User: The target is E2 family protein E, a bacterial protein, or possibly one domain of it.

Target sequence: MLTDILLQEIAGLRDGGYKVELIEGDGFANIILDDYPLPPMYNKQSTRLLLRIPISYPNGNPDMFWTAPDLLCEDGRTPTNADSLEDHLGQQWRRFSWHPQGWNPSIGNLSMYLEFVNNGLARAVKSNQ

Starting minibinder, 71 residues: SVIFILIIMIIILRRLLRRMERVLRARANEEEDESEEEEDEEIALIVQYIRLQQKVKRAKRMLERERKAQQ

Computed backbone of the complex, before any changes:
């Protein structure tokens, strides 16, 4: 069962202008953000974004994030730590194997998690190859 | 007004994009290690760009709702 805290945070994301889908399954609250903005040097300007939030949230940390499977650097290389494709919710996704540091369940929220995602997207495309 | 604010945000977004492209491409060409502080500053710039893109999208949707509500 989803907590009131998570539902309030999802409503907050919607107030911020995100189009958010919520699908429960397999021990997770699966949150899909449509048309999530990307920095330069990717081959797209936006992507769908999947977050897999543990049912124990906020006590269980979310980890990693997933994008459209065809998201690549503009030169055709895979973004750093994003080699893997996974099937979730009947669709294929690109997994960004980035890990939040210092998650504190007393303070952490989805807005802060999206800052982690933004940092990961920036670092993944910036890497030397 | 929302339109005026949106125009200002778009101008800032374009300036930020140009700054990021210069910084990111210059770093890729130098082939030297950058300090942790330099990398953190570049990441912060990129993150500011992402945030501003979302604010622009939100402002555009608010204008669209207002326009339709007056039809």
């Amino acid at each position: 069962m989803l907590t009131d805290i998570l539902l309030q945070e999802i409503a907050g994301l919607r107030d911020g202008g995100y189009k958010v889908e919520l699908i429960e399954g397999d021990g997770f609250a699966n949150i899909i953000l449509d048309d999530y903005p990307l920095p330069p040097m990717y081959n797209k300007q936006s992507t769908r974004l999947l977050l897999r939030i543990p049912i124990s949230y906020p006590n269980g940390n979310p980890d990693m994030f997933w994008t459209a499977p065809d998201l690549l650097c503009e030169d055709g290389r895979t973004p750093t730590n994003a080699d893997s494709l996974e099937d979730h919710l009947g669709q294929q996704w690109r997994r960004f194997s980035w890990h939040p540091q210092g998650w504190n369940p007393s303070i952490g929220n989805l807005s802060m998690y999206l800052e982690f995602v933004n940092n990961g997207l920036a670092r993944a495309v910036k890497s030397n190859q | 007004s929302v339109i005026f604010i949106l125009i200002i945000m778009i101008i800032i977004l374009r300036r930020l994009l140009r700054r990021m492209e210069r910084v990111l491409r210059a770093r890729a060409n130098e082939e030297e290690d950058e300090s942790e502080e330099e990398e953190d500053e570049e990441i912060a710039l990129i993150v500011q760009y992402i945030r501003l893109q979302q604010k622009v999208k939100r402002a555009k949707r608010m204008l669209e709702r207002e326009r339709k509500a007056q039809q």

What is the site like?

Expert: The target offers a proline-rich loop from Asp35 to Met41, a helical face from Glu115 to Lys126, a patch from Arg14 to Tyr18, and Glu74. The binder docks mainly through its second helix. All structures and outcomes here are computed predictions, with no binding measurements behind them.

User: What does mutating the binder with Ile46Leu/Lys57Gln do?

Expert: It scores far above the start and becomes the working design. In helix 2, Leu46 keeps isoleucine's contacts with target Pro39 and Ala122. Gln57 loses lysine's salt bridge to target Asp35, retains the backbone hydrogen bond and gains contact with Pro37. Binder Gln54 also gains a hydrogen bond to target Tyr18. Either mutation could be responsible.

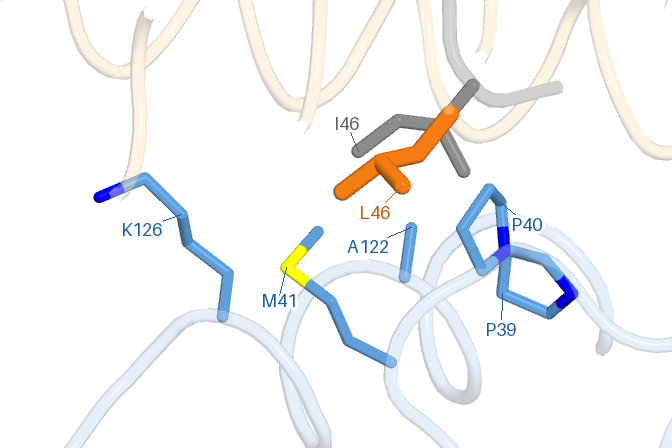
Ile46Leu near target Pro39 and Ala122, with the old side chain gray, the new one orange and target residues blue. The close-ups each come from a single predicted structure, whose polar contacts are dashed; the text follows the consensus of the predictions, so the two can differ.

User: And Glu21Tyr/Ile43Ala?

Expert: It ranks far worse than the working design, with no reliable docking. Glu21, in helix 1, rests on target Pro40, and Ile43, in helix 2, on Ala122 and Arg123. Alanine may leave that surface uncovered, or tyrosine may crowd the proline.

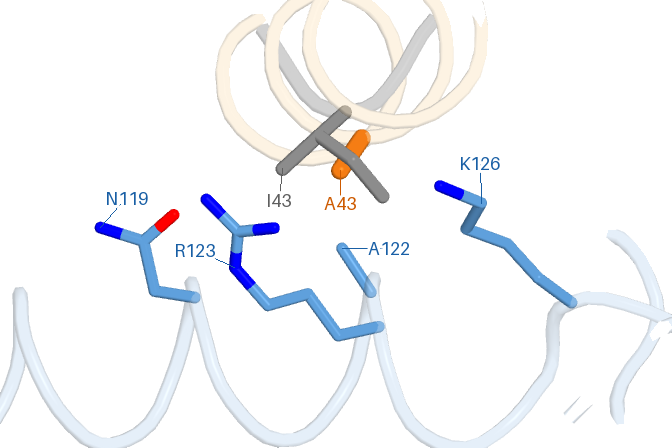
Ile43Ala beside target Ala122 and Arg123.

User: What about Glu34Ser/Leu46Phe?

Expert: Predicted binding is far weaker, and the placement is uncertain. Serine cannot make the salt bridge from loop residue Glu34 to target Lys126, and phenylalanine may be too bulky between target Pro39 and Ala122.

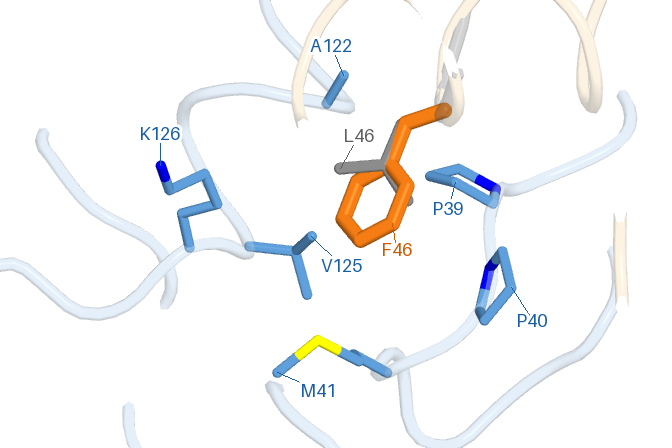
Leu46Phe near target Pro39 and Ala122.

User: How does Glu42Tyr/Leu46Gly fare?

Expert: It scores far below the working design and lacks a dependable pose. Tyrosine removes the charge that helix 2 residue Glu42 pairs with target Lys126. Glycine removes Leu46's packing and probably loosens the helix.

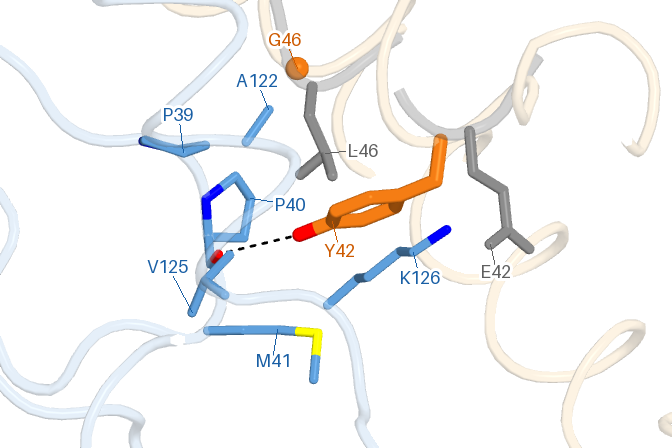
Glu42Tyr/Leu46Gly with target Pro39, Ala122 and Lys126.

User: And Arg51Asn/Gln54His?

Expert: It underperforms in silico. In helix 2, Arg51 forms a salt bridge with target Glu115, whereas Asn51 only grazes Asn118. His54 keeps glutamine's hydrogen bond to target Tyr18 but loses the one to Tyr36. Either loss could contribute.

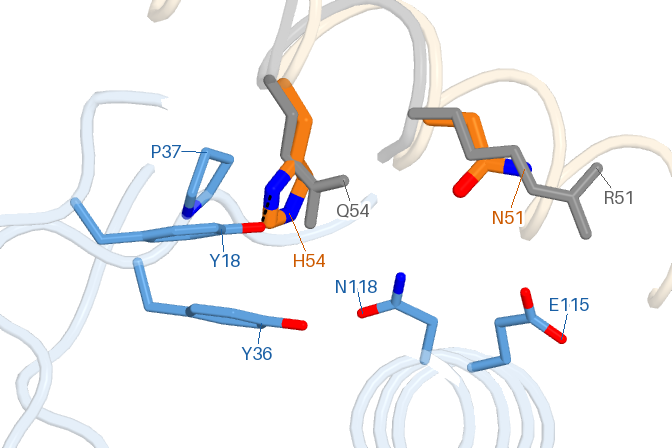
Arg51Asn/Gln54His with target Tyr18, Tyr36 and Glu115.

User: What happens with Ile50Leu/Gln54Phe?

Expert: It is predicted to be very damaging. Leu50, midway along helix 2, adds target Pro37 and Leu38 to isoleucine's contacts with Pro39 and Asn118. Phe54 touches only target Tyr18, losing glutamine's hydrogen bonds and Pro37 contact. The rigid ring may fit poorly, though leucine could also be at fault.

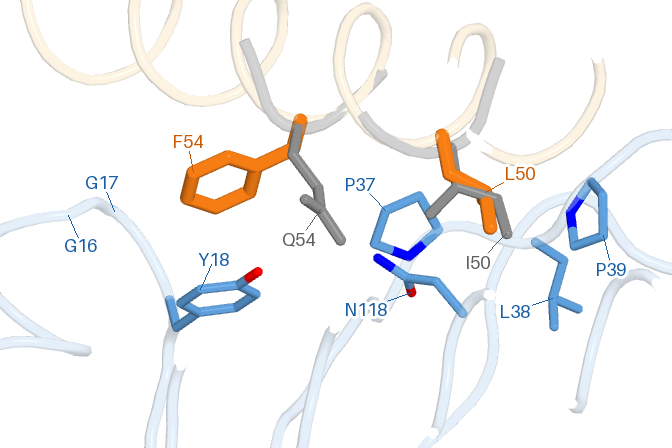
Ile50Leu/Gln54Phe near target Tyr18, Pro37 and Pro39.

User: And Gln54Leu/Arg61His?

Expert: It outperforms the working design in silico and replaces it. Leu54 trades hydrogen bonds for packing on target Tyr18, Tyr36 and Pro37, a surface that plausibly suits an aliphatic side chain. Further along helix 2, Arg61's hydrogen bond to the target Gly17 backbone gives way to one from His61 to the Asp15 backbone. Binder Arg65 also gains a salt bridge with Asp15. Neither mutation can be credited alone.

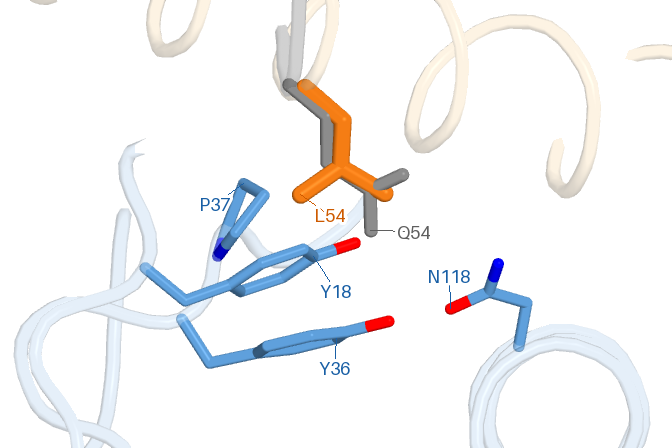
Gln54Leu among target Tyr18, Tyr36 and Pro37.

User: What about Tyr49Phe/Lys68Ala?

Expert: It ranks far worse. In helix 2, Phe49 lies on target Pro39 and Pro40 as tyrosine does, and position 68 makes no lasting contact either way. Helix 1 contacts shift, however, and binder Arg25 loses its salt bridge to target Glu74.

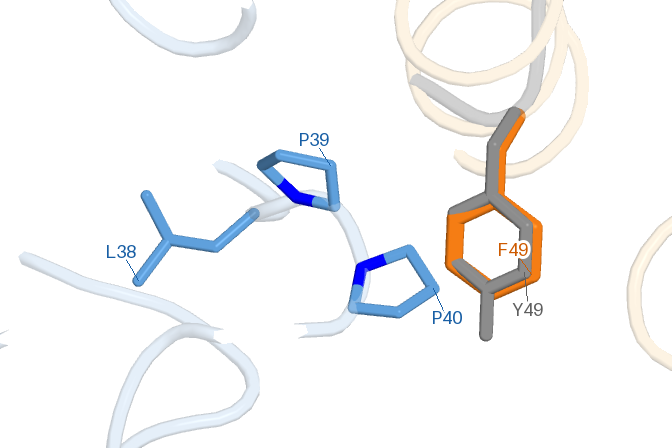
Tyr49Phe beside target Pro39 and Pro40.

User: And Glu32Pro/Tyr49Phe?

Expert: Predicted binding is much weaker. Loop position 32 has no stable target contact before or after. Phe49 stays on the prolines, and the same salt bridge disappears, which casts suspicion on the shared mutation.

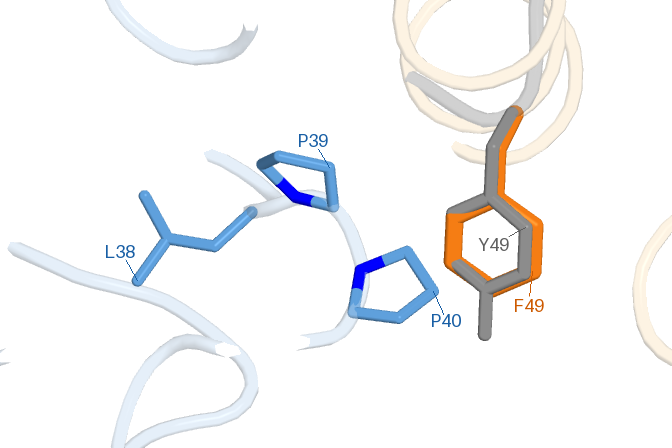
Tyr49Phe with target Leu38, Pro39 and Pro40.

User: How does Gln53Val/Gln57Arg do?

Expert: It scores below the working design. In helix 2, Val53 keeps glutamine's contact with target Pro37. Gln57 now only brushes the target, whereas Arg57 makes a salt bridge and backbone hydrogen bond with Asp35. Those gains do not ensure improvement, and binder Glu21 and Ile43 lose contact with target Pro40 and Ala122, respectively.

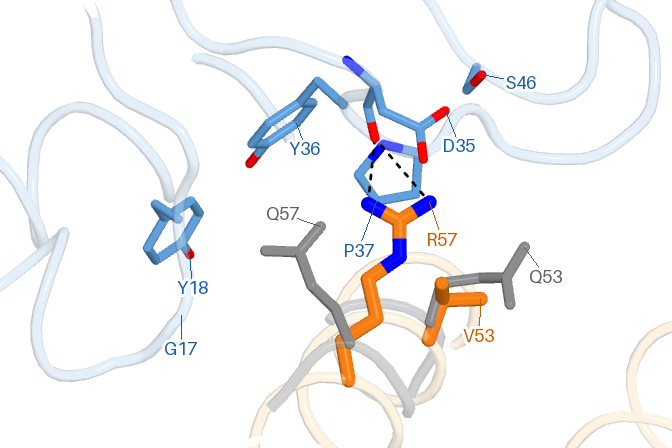
Gln53Val/Gln57Arg near target Asp35 and Pro37.

User: And Ile12Thr/Tyr49Phe?

Expert: It underperforms heavily in silico. Position 12, in helix 1, has no persistent target contact, and Phe49 keeps its packing, so the contacts offer no explanation. The recurring drop suggests that tyrosine's hydroxyl matters, although Tyr49Phe never appears alone.

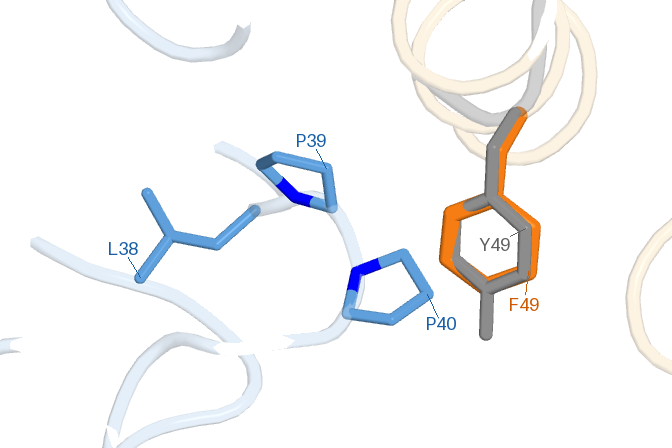
Tyr49Phe next to target Pro39 and Pro40.

User: What about Ile43Leu/Tyr49Phe?

Expert: It ranks far worse, without a trustworthy pose. Leucine may fit differently where Ile43 meets target Ala122, Arg123 and Lys126, but Tyr49Phe obscures its effect.

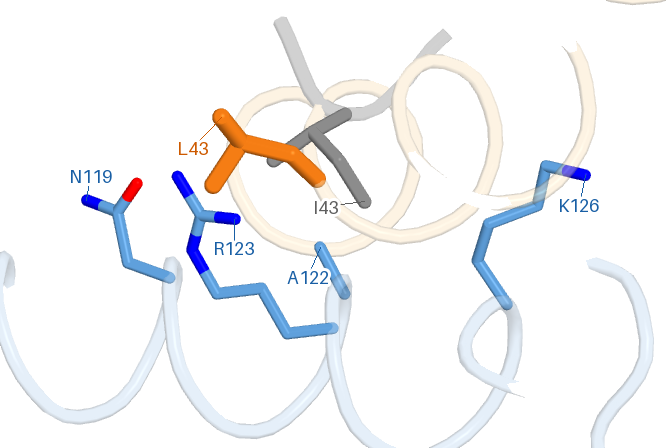
Ile43Leu, overlaid on the working design's pose, near target Ala122, Arg123 and Lys126.

User: And Val2Ile/Gln53Thr?

Expert: It is predicted to be highly damaging. Position 2, in helix 1, makes no regular target contact. Thr53 still touches target Pro37, but binder Arg25 loses target Glu74. Threonine, like valine, branches close to the backbone and may suit this helical position poorly.

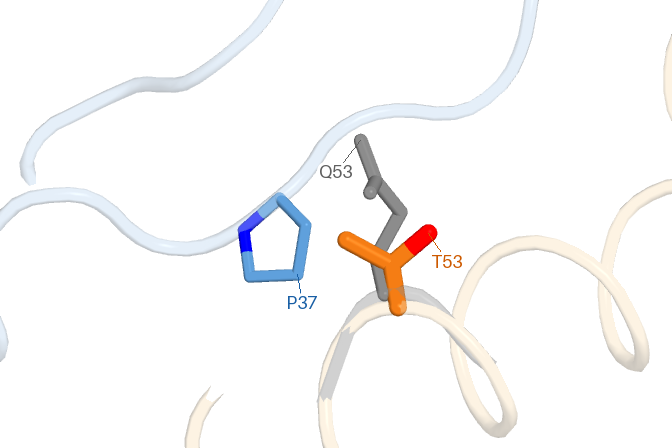
Gln53Thr beside target Pro37.

User: What does Glu21Leu/Ile50Ser do?

Expert: Predicted binding is far weaker, with no convincing placement. Small, polar serine probably cannot replace Ile50 against target Pro39 and Asn118. Leucine also changes the residue facing target Pro40, so the cause is unresolved.

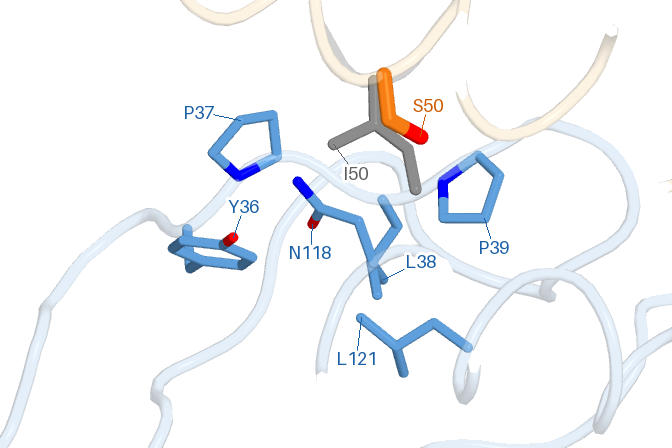
Ile50Ser near target Pro39 and Asn118.

User: And Arg25Ala/Ile50Leu?

Expert: It scores far lower, and its docking is unreliable. Alanine removes the side chain that lies on target Met41 and pairs with Glu74. Both variants containing Leu50 fare badly, so isoleucine's shape may matter too.

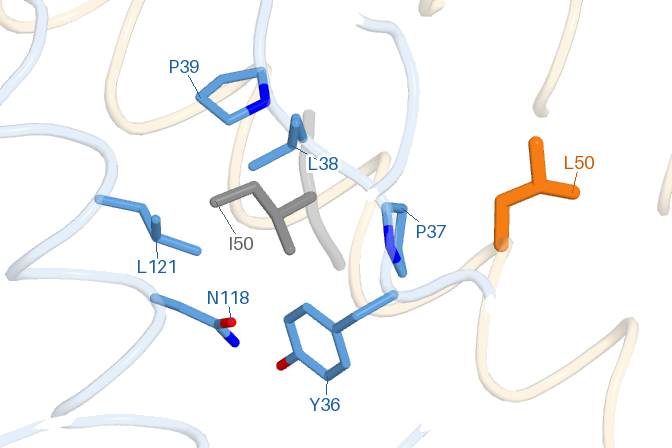
Ile50Leu, overlaid on the working design's pose, near target Pro39 and Asn118.

User: How about Tyr49His/Gln53His?

Expert: It ranks much worse, and no pose is credible. Tyr49 and Gln53 cover target Pro37, Pro39 and Pro40, and the small, polar histidine rings may match that surface poorly.

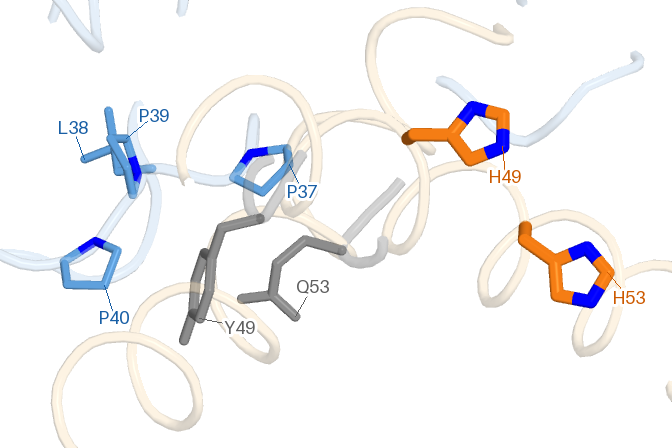
Tyr49His/Gln53His, overlaid on the working design's pose, along target Pro37 to Pro40.

User: And Glu34Leu/Glu42Phe?

Expert: It underperforms in silico. Both salt bridges to target Lys126 vanish, which probably costs more than the new packing repays. Leu34 makes no steady contact, while Phe42 rests on target Met41 and Lys126. Binder Arg25 also loses target Glu74.

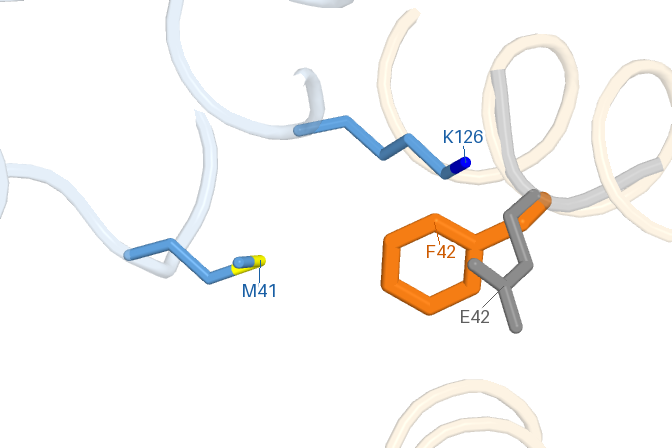
Glu42Phe beside target Met41 and Lys126.

User: Which design ranks best overall?

Expert: The working design carrying Ile46Leu/Gln54Leu/Lys57Gln/Arg61His scores far above the start and has a confidently predicted interface.

Its sequence: SVIFILIIMIIILRRLLRRMERVLRARANEEEDESEEEEDEEIALLVQYIRLQLKVQRAKHMLERERKAQQ

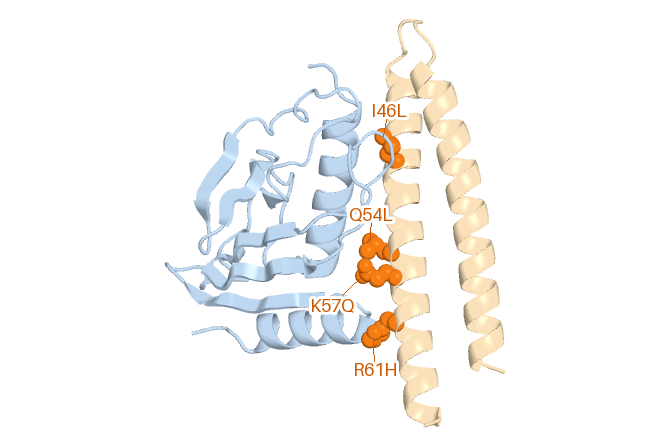
The final complex, with the target pale blue, the binder pale orange and side chains that differ from the start as orange spheres.

User: What does this target want from a binder?

Expert: The predictions favor a nonpolar stripe along helix 2, though paired mutations leave each position's role an inference. Binder Ile43, Leu46, Val47 and Ile50 cover target Pro39 and the helical face, while Leu54 meets Tyr18, Tyr36 and Pro37. The target's prolines appear best served by binder Tyr49 and Gln53.

Around that core, the predictions favor complementary charges: binder Glu34 and Glu42 for target Lys126, and binder Arg25, Arg51 and Arg65 for target Glu74, Glu115 and Asp15, respectively. Binder His61 supplies a backbone hydrogen bond, and neutral glutamine suffices at 57.

They disfavor shrinking binder positions 43, 46 or 50, swapping either Ile43 or Ile50 for leucine, placing aromatic rings at 46 or 54, putting valine or threonine at 53, and removing those flanking charges. The most consistent warning is against replacing Tyr49, even with phenylalanine.